# Designing a nanobody against a BrnT family toxin

This site on a BrnT family toxin from Acidobacteriota posed a mixed chemical problem. Aromatic and aliphatic side chains lay among acidic ones and exposed strand backbone, so a binder had to cover greasy surface without leaving polar groups unpaired. All structures and binding effects here are a prediction model's estimates, not measurements.

Target sequence: MDNSNFDWDDANILHLAEHQVSPEEAEEVVLGDPMELQFAKSAQGEDRWEYLGETVPGRFLLVVISMRGEKVRVVTAYEPIRRLKLIYLRFRQETNERF

Starting nanobody: QVQLQESGGGLVQAGGSLRLSCAASGSIFLVFMMGWYRQAPGKEREFVAGIRYLGSTNYADSVKGRFTISRDNAKNTVYLQMNSLKPEDTAVYYCAVISLDYFSGGRITASNVLYWGQGTQVTVSS

Folding the sequences together gives this model.
Amino acid sequence: MDNSNFDWDDANILHLAEHQVSPEEAEEVVLGDPMELQFAKSAQGEDRWEYLGETVPGRFLLVVISMRGEKVRVVTAYEPIRRLKLIYLRFRQETNERF
Amino acid sequence: QVQLQESGGGLVQAGGSLRLSCAASGSIFLVFMMGWYRQAPGKEREFVAGIRYLGSTNYADSVKGRFTISRDNAKNTVYLQMNSLKPEDTAVYYCAVISLDYFSGGRITASNVLYWGQGTQVTVSS
């Protein structure tokens, strides 16, 4: 939870808790070479990256990050709909077959 | 904020070897693909090699078997070992932070780069 590479405060910790996601779960996804689903460039705000991945025990999450200085800010995280899990599984299968 | 510090370029004979290094600041090393592009005179920057935090790699076809990308996560540093160098490998080599979303397809281009290093010259003489 106190990881110097991540920007945690009460606001994003409490926001993730609304989705029953802990900071540790979000960090596991980000650090696990997740699938980058989408990059959203912002003209006026923070750029955002959407990741799909699994926690160490295997919980499937969508995690949205931004960069704040040299740290990762987790903006939100939640269990996505089943369609995104299928996209993720296909991505992992295609990556393995190509190598 | 984001800092990429390249080193290791120089002049080398054809058939020789060089090792490039790129030290990255902050958390970008953890979340994005780190890699190398190169630009020969009069040409566009082209992808050379990339490596993710957990070690999976990608290579341009022109360098497979000759170049090896690696990383030292304790030092936030990426290395490009270049062996069997040819005159056509002569270029400015750029360290890069690369973002590839699912919908970008299979081709890695300069448009996928979030941050560029300053570049280091590699010159291969015959």
């Amino acid at each position: 939870m106190d990881n110097s590479n991540f920007d945690w405060d009460d606001a994003n910790i409490l926001h993730l808790a609304e989705h029953q996601v802990s900071p540790e779960e979000a960090e596991e996804v980000v650090l696990g070479d997740p699938m980058e689903l989408q990059f959203a460039k912002s003209a006026q705000g923070e750029d955002r990256w959407e990741y799909l991945g699994e926690t160490v025990p295997g919980r499937f999450l969508l995690v949205v990050i931004s960069m704040r200085g040299e740290k990762v800010r987790v903006v939100t995280a939640y269990e996505p709909i089943r369609r995104l899990k299928l996209i993720y599984l296909r991505f992992r299968q295609e990556t393995n077959e190509r190598f | 904020q984001v800092q990429l510090q390249e080193s290791g370029g120089g002049l080398v004979q054809a058939g020789g070897s060089l090792r490039l290094s790129c030290a990255a600041s902050g958390s970008i090393f953890l979340v994005f693909m780190m890699g190398w592009y190169r630009q020969a005179p009069g040409k566009e920057r082209e992808f050379v090699a990339g490596i993710r935090y957990l070690g999976s790699t990608n290579y341009a076809d022109s360098v497979k078997g000759r170049f090896t990308i690696s990383r030292d996560n304790a030092k936030n540093t990426v290395y490009l070992q270049m062996n069997s160098l040819k005159p056509e490998d002569t270029a400015v080599y750029y360290c890069a932070v690369i973002s590839l979303d699912y919908f970008s397809g299979g081709r890695i281009t300069a448009s996928n780069v979030l941050y560029w290093g300053q570049g280091t010259q590699v010159t291969v003489s015959s």

Numbering runs sequentially along each chain, not by an antibody scheme. Every change was made in the binder, on the best design so far.

## S27D+L100I+D101F+Y102I

Binder S27, in CDR1, hydrogen-bonded to the backbone of target E70 and V72. In CDR3, L100 grazed target E36, D101 met E36 and Q38, and Y102 lay against M35, L37, I87 and F91. This variant's predicted hold was far weaker. The model could not place it reliably, and no single change could be blamed.

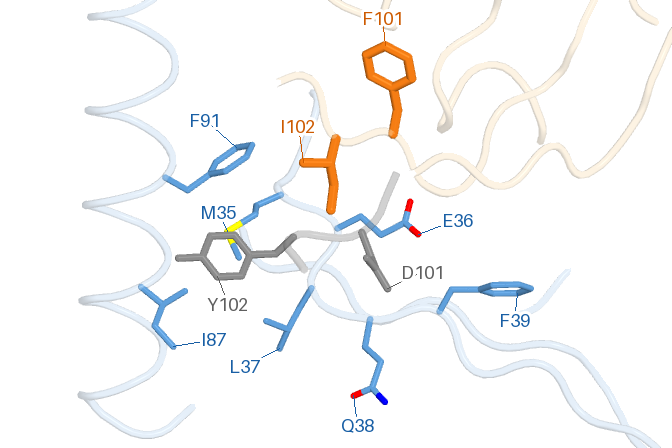
Y102I and D101F are laid onto the earlier pose near target M35–F39, I87 and F91, with old side chains gray, new ones orange and target residues blue. The close-ups each come from a single predicted structure, whose polar contacts are dashed; the text counts only contacts that most of the models share.

## Y102R

Besides covering that hydrophobic patch, binder Y102 paired backbones with target E36. Our model estimated that Y102R greatly diminished binding. No dependable pose emerged, probably because a flexible, charged chain suited the patch poorly.

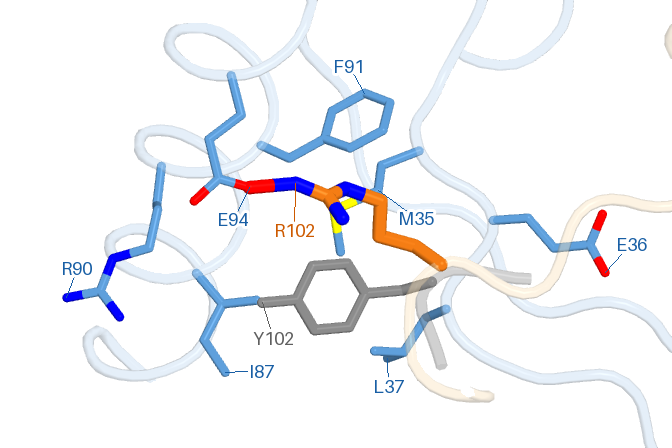
Y102R is shown with target M35, L37, I87 and F91.

## L30I+F32N+Y53H+S99N

Binder L30 touched target N5 and L31, and F32 touched W49 and M67. The backbone of binder Y53 bonded to target D33, and S99 bonded to E36 and W49. The computed call was binding sharply down. Placement was uncertain; losing the F32 ring was one possible cause among several.

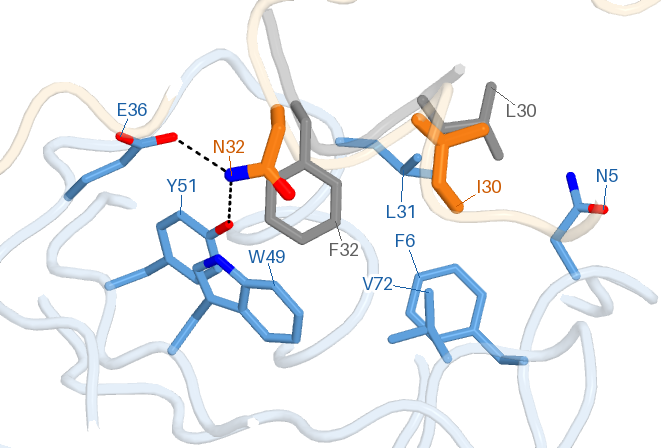
L30I and F32N are shown with target N5, L31 and W49.

## L100V

Binder L100 only brushed target E36. With valine, the predicted hold was stronger, and the change was carried forward. Valine touched E36 just as lightly, so the contacts did not explain the gain.

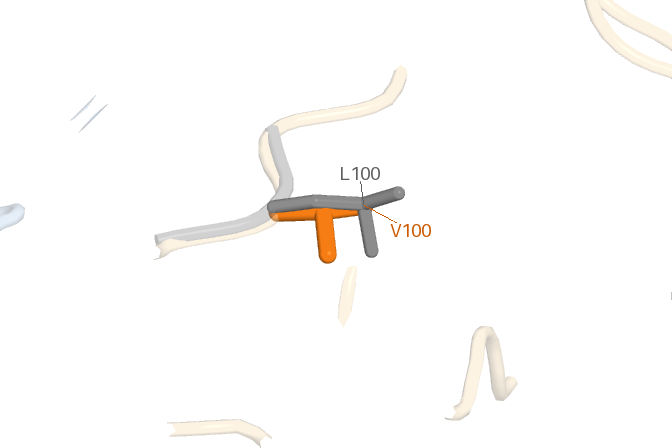
L100V is shown with no target residue close enough to draw.

## S27Q

Binder S27 nestled against target N5 and K71 while bonding to the E70 and V72 backbone. The model estimated that S27Q cut binding severely. Glutamine kept only the N5 contact, although binder I28 reached target M67. The longer chain probably could not fit where serine had.

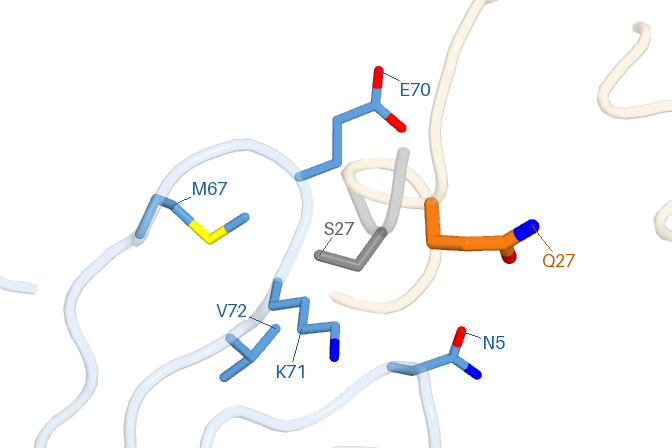
S27Q is shown with target N5, E70, K71 and V72.

## L54N

Binder L54, in CDR2, rested on target G32 and D33, its backbone bonding to D33. The predicted verdict was binding far down. Asparagine bonded to D33 but lost G32, and binder Y53 let go of target L31 and D33. Leucine may have kept this loop seated.

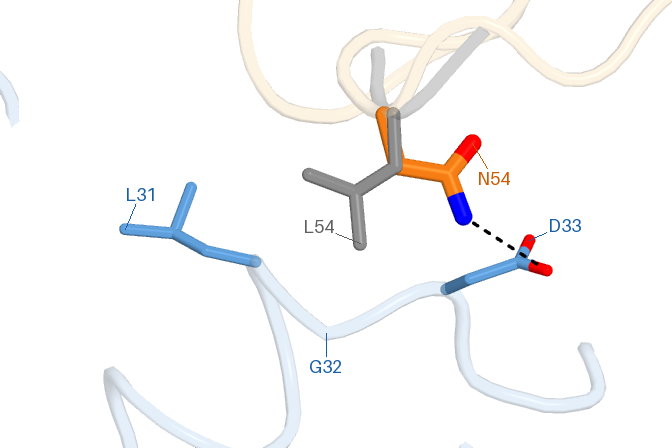
L54N is shown with target L31, G32 and D33.

## M33P+S56R

Binder M33 had no steady contact, and S56 skimmed target D33. This variant's modelled hold was stronger, and both changes were kept. Proline met target F99, while arginine bonded to the backbone of T95 and R98. Extending the interface toward the target's C-terminus plausibly helped, though neither change was tested alone.

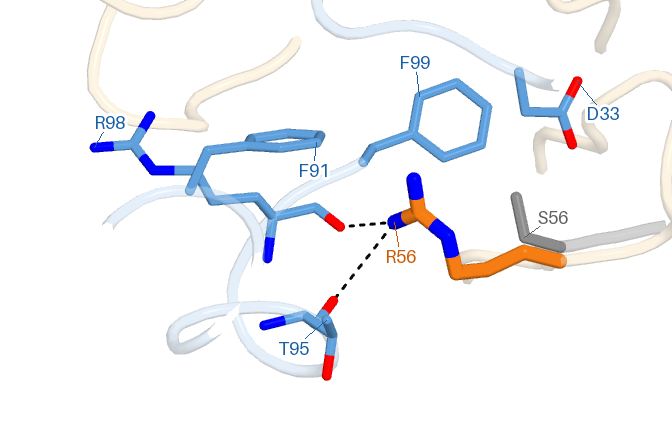
S56R is shown with target D33, T95, R98 and F99.

## L30I

Binder L30 sat against target N5 and L31. Our model estimated that L30I left binding about the same, so leucine stayed. Isoleucine kept both contacts, suggesting that either aliphatic shape fitted.

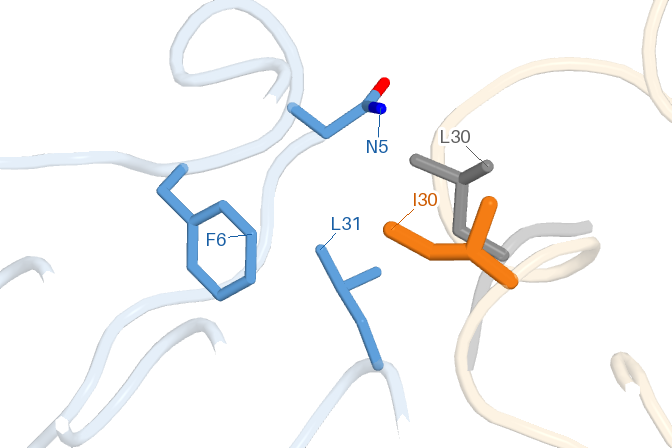
L30I is shown with target N5, F6 and L31.

## I28K+L30V+P33Y+R56P

Binder I28 grazed target M67, L30 met N5 and L31, P33 touched F99, and R56 bonded to the T95 and R98 backbone. The computed call was binding steeply down, with no trustworthy pose. Proline could not donate arginine's hydrogen bonds, but the other changes may also have contributed.

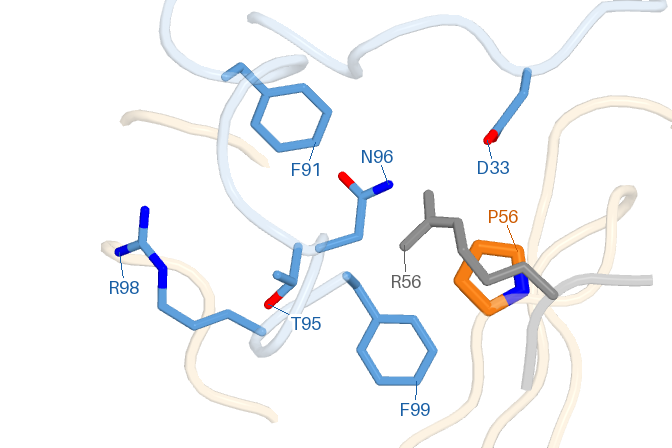
R56P is shown with target T95, R98 and F99.

## S99Y+Y102F

Binder S99 bonded to target E36 and W49. Binder Y102 now touched target M35, I87, F91 and R98, with backbone bonds to E36 and R98. The predicted hold was weaker. Binder Y99 spread over target E36, Q38, F39, W49 and Y51, but F102 lost F91 and R98 while gaining L37. Those losses may have outweighed the added surface.

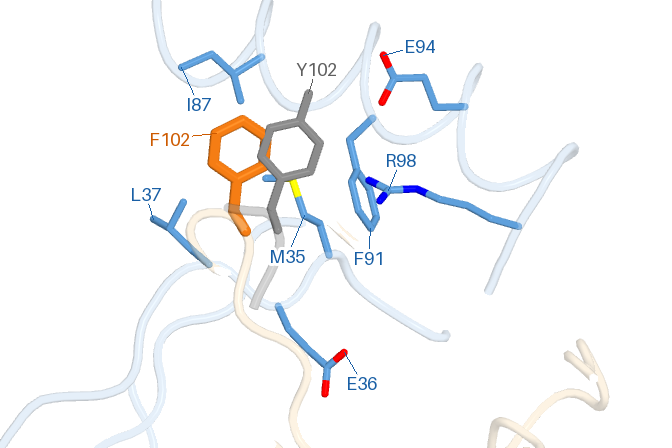
Y102F is shown with target M35, L37, I87, F91 and R98.

## P33E+R56S+S99Q+Y102F

Binder P33 and R56 engaged the target's C-terminal stretch, S99 bonded to E36 and W49, and Y102 covered the patch around I87. The model estimated that these changes greatly reduced binding. It found no reliable placement, leaving the cause unresolved.

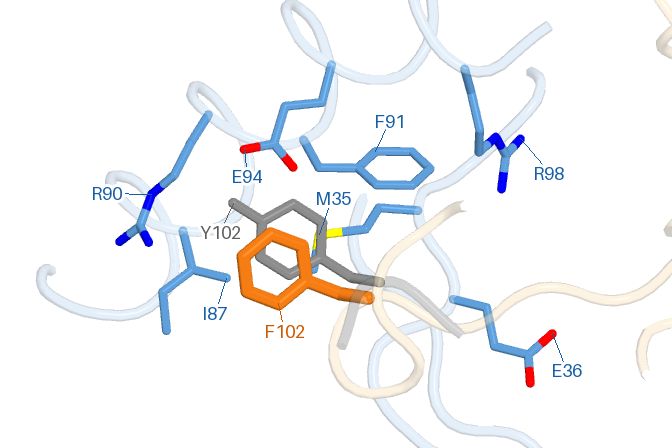
Y102F is shown with target M35, E36, I87 and F91.

## Y53R+S99Y+V100L+I108L

Binder Y53 bonded through its backbone to target D33, S99 bonded to E36 and W49, V100 brushed E36, and I108 touched F99. The predicted call was binding up, and this became the best design so far.

Binder Y99 again covered the target's strands around F39, W49 and Y51, and bonded to the backbone of L37, Q38 and E50. Binder R53 added a bond to the target L31 backbone. The restored L100 bonded through its backbone to target E36 and, like L108, touched F99. Tyrosine's ring and hydroxyl seemed well suited to the strands, but S99Y had also appeared in a weaker variant, so credit belonged to the combination.

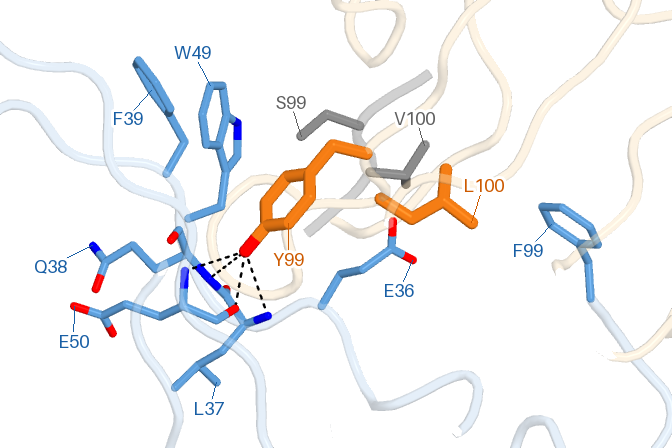
S99Y and V100L are shown with target E36–F39, W49, E50 and F99.

## D101S+R107A

Binder D101 touched target Q38 and bonded to the F39 backbone; R107 had no lasting contact. The modelled hold was essentially unchanged, and neither change was adopted. Serine bonded to the target L37 backbone instead, perhaps an even trade, and alanine stayed out of contact.

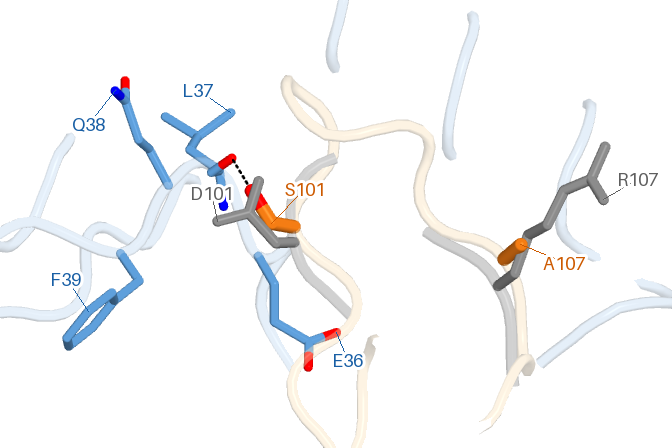
D101S and R107A are shown with target E36–F39.

## L30D

Binder L30 still leaned on target N5 and L31. Our model estimated that L30D diminished binding. Aspartate bonded to N5 but abandoned L31, and neighboring binder V31 lost target Y51 and I65. A new hydrogen bond apparently did not repay the lost hydrophobic contact.

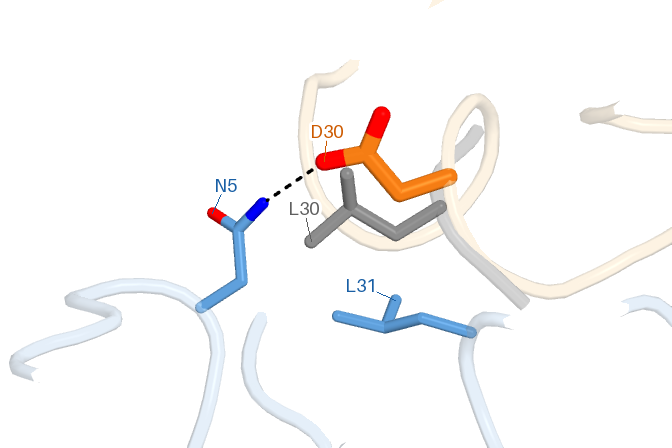
L30D is shown with target N5 and L31.

## Y99F+F103D

Binder Y99 covered the strands and bonded to their backbone, while F103 lay on target L37 and Q38. The computed call was binding far down. Binder F99 kept the ring contacts but lost the hydrogen bonds, and D103 merely grazed target M35. Either the missing hydroxyl or the exchange of a ring for a charge could have been responsible.

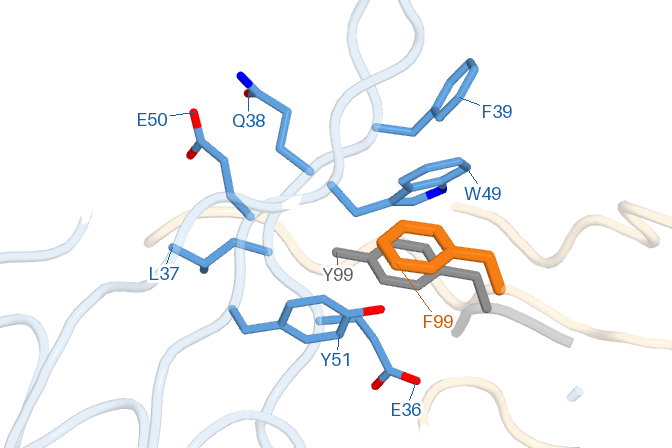
Y99F is shown with target E36–F39 and W49–Y51.

## G50R+N58Q

Binder G50 lightly touched target F99, and N58 rested against it. The predicted hold was about the same, so the changes were not kept. R50 formed a salt bridge with target E36 and Q58 stayed on F99, but binder P33, R52 and R56 lost F99, possibly cancelling the gain.

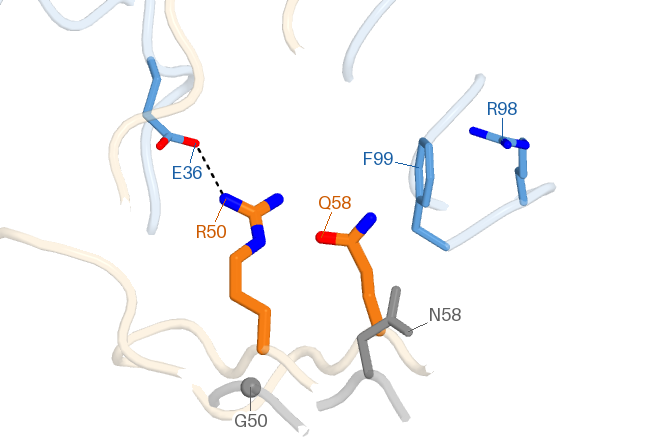
N58Q and G50R are shown with target E36, R98 and F99.

## The resulting design

The best design overall differed from the start by M33P+Y53R+S56R+S99Y+I108L. It was predicted to bind far better, with a confidently modelled interface.

Final nanobody: QVQLQESGGGLVQAGGSLRLSCAASGSIFLVFPMGWYRQAPGKEREFVAGIRRLGRTNYADSVKGRFTISRDNAKNTVYLQMNSLKPEDTAVYYCAVIYLDYFSGGRLTASNVLYWGQGTQVTVSS

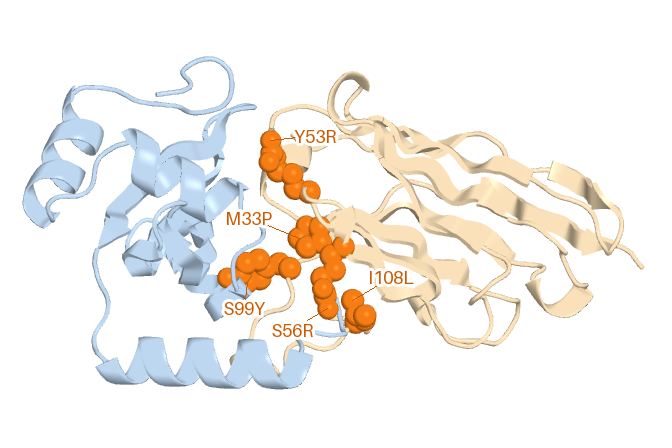
The whole final complex is shown with the target pale blue, the binder pale orange and side chains that differ from the start as orange spheres.

## What this target wants

The predictions favored an aromatic CDR3 along the target's E36–F39 strand: binder Y99 covering W49 and Y51 while bonding to backbone, Y102 on the M35, L37, I87 and F91 patch, and F103 beside L37. They also favored small S27, an aliphatic residue at binder position 30, and L54 against target G32 and D33. Binder P33, R53, R56 and L108 arrived in favorable combinations, so their individual value remained uncertain. Binder positions 50, 58, 101 and 107 tolerated the paired changes tried.

The predictions argued against glutamine at binder position 27 and against trading hydrophobic contact for polarity at 30, 54 or 102. Every variant that removed a tyrosine hydroxyl at 99 or 102 also fared worse, though always alongside other changes. An added hydrogen bond or salt bridge brought no predicted gain when hydrophobic contact was lost with it.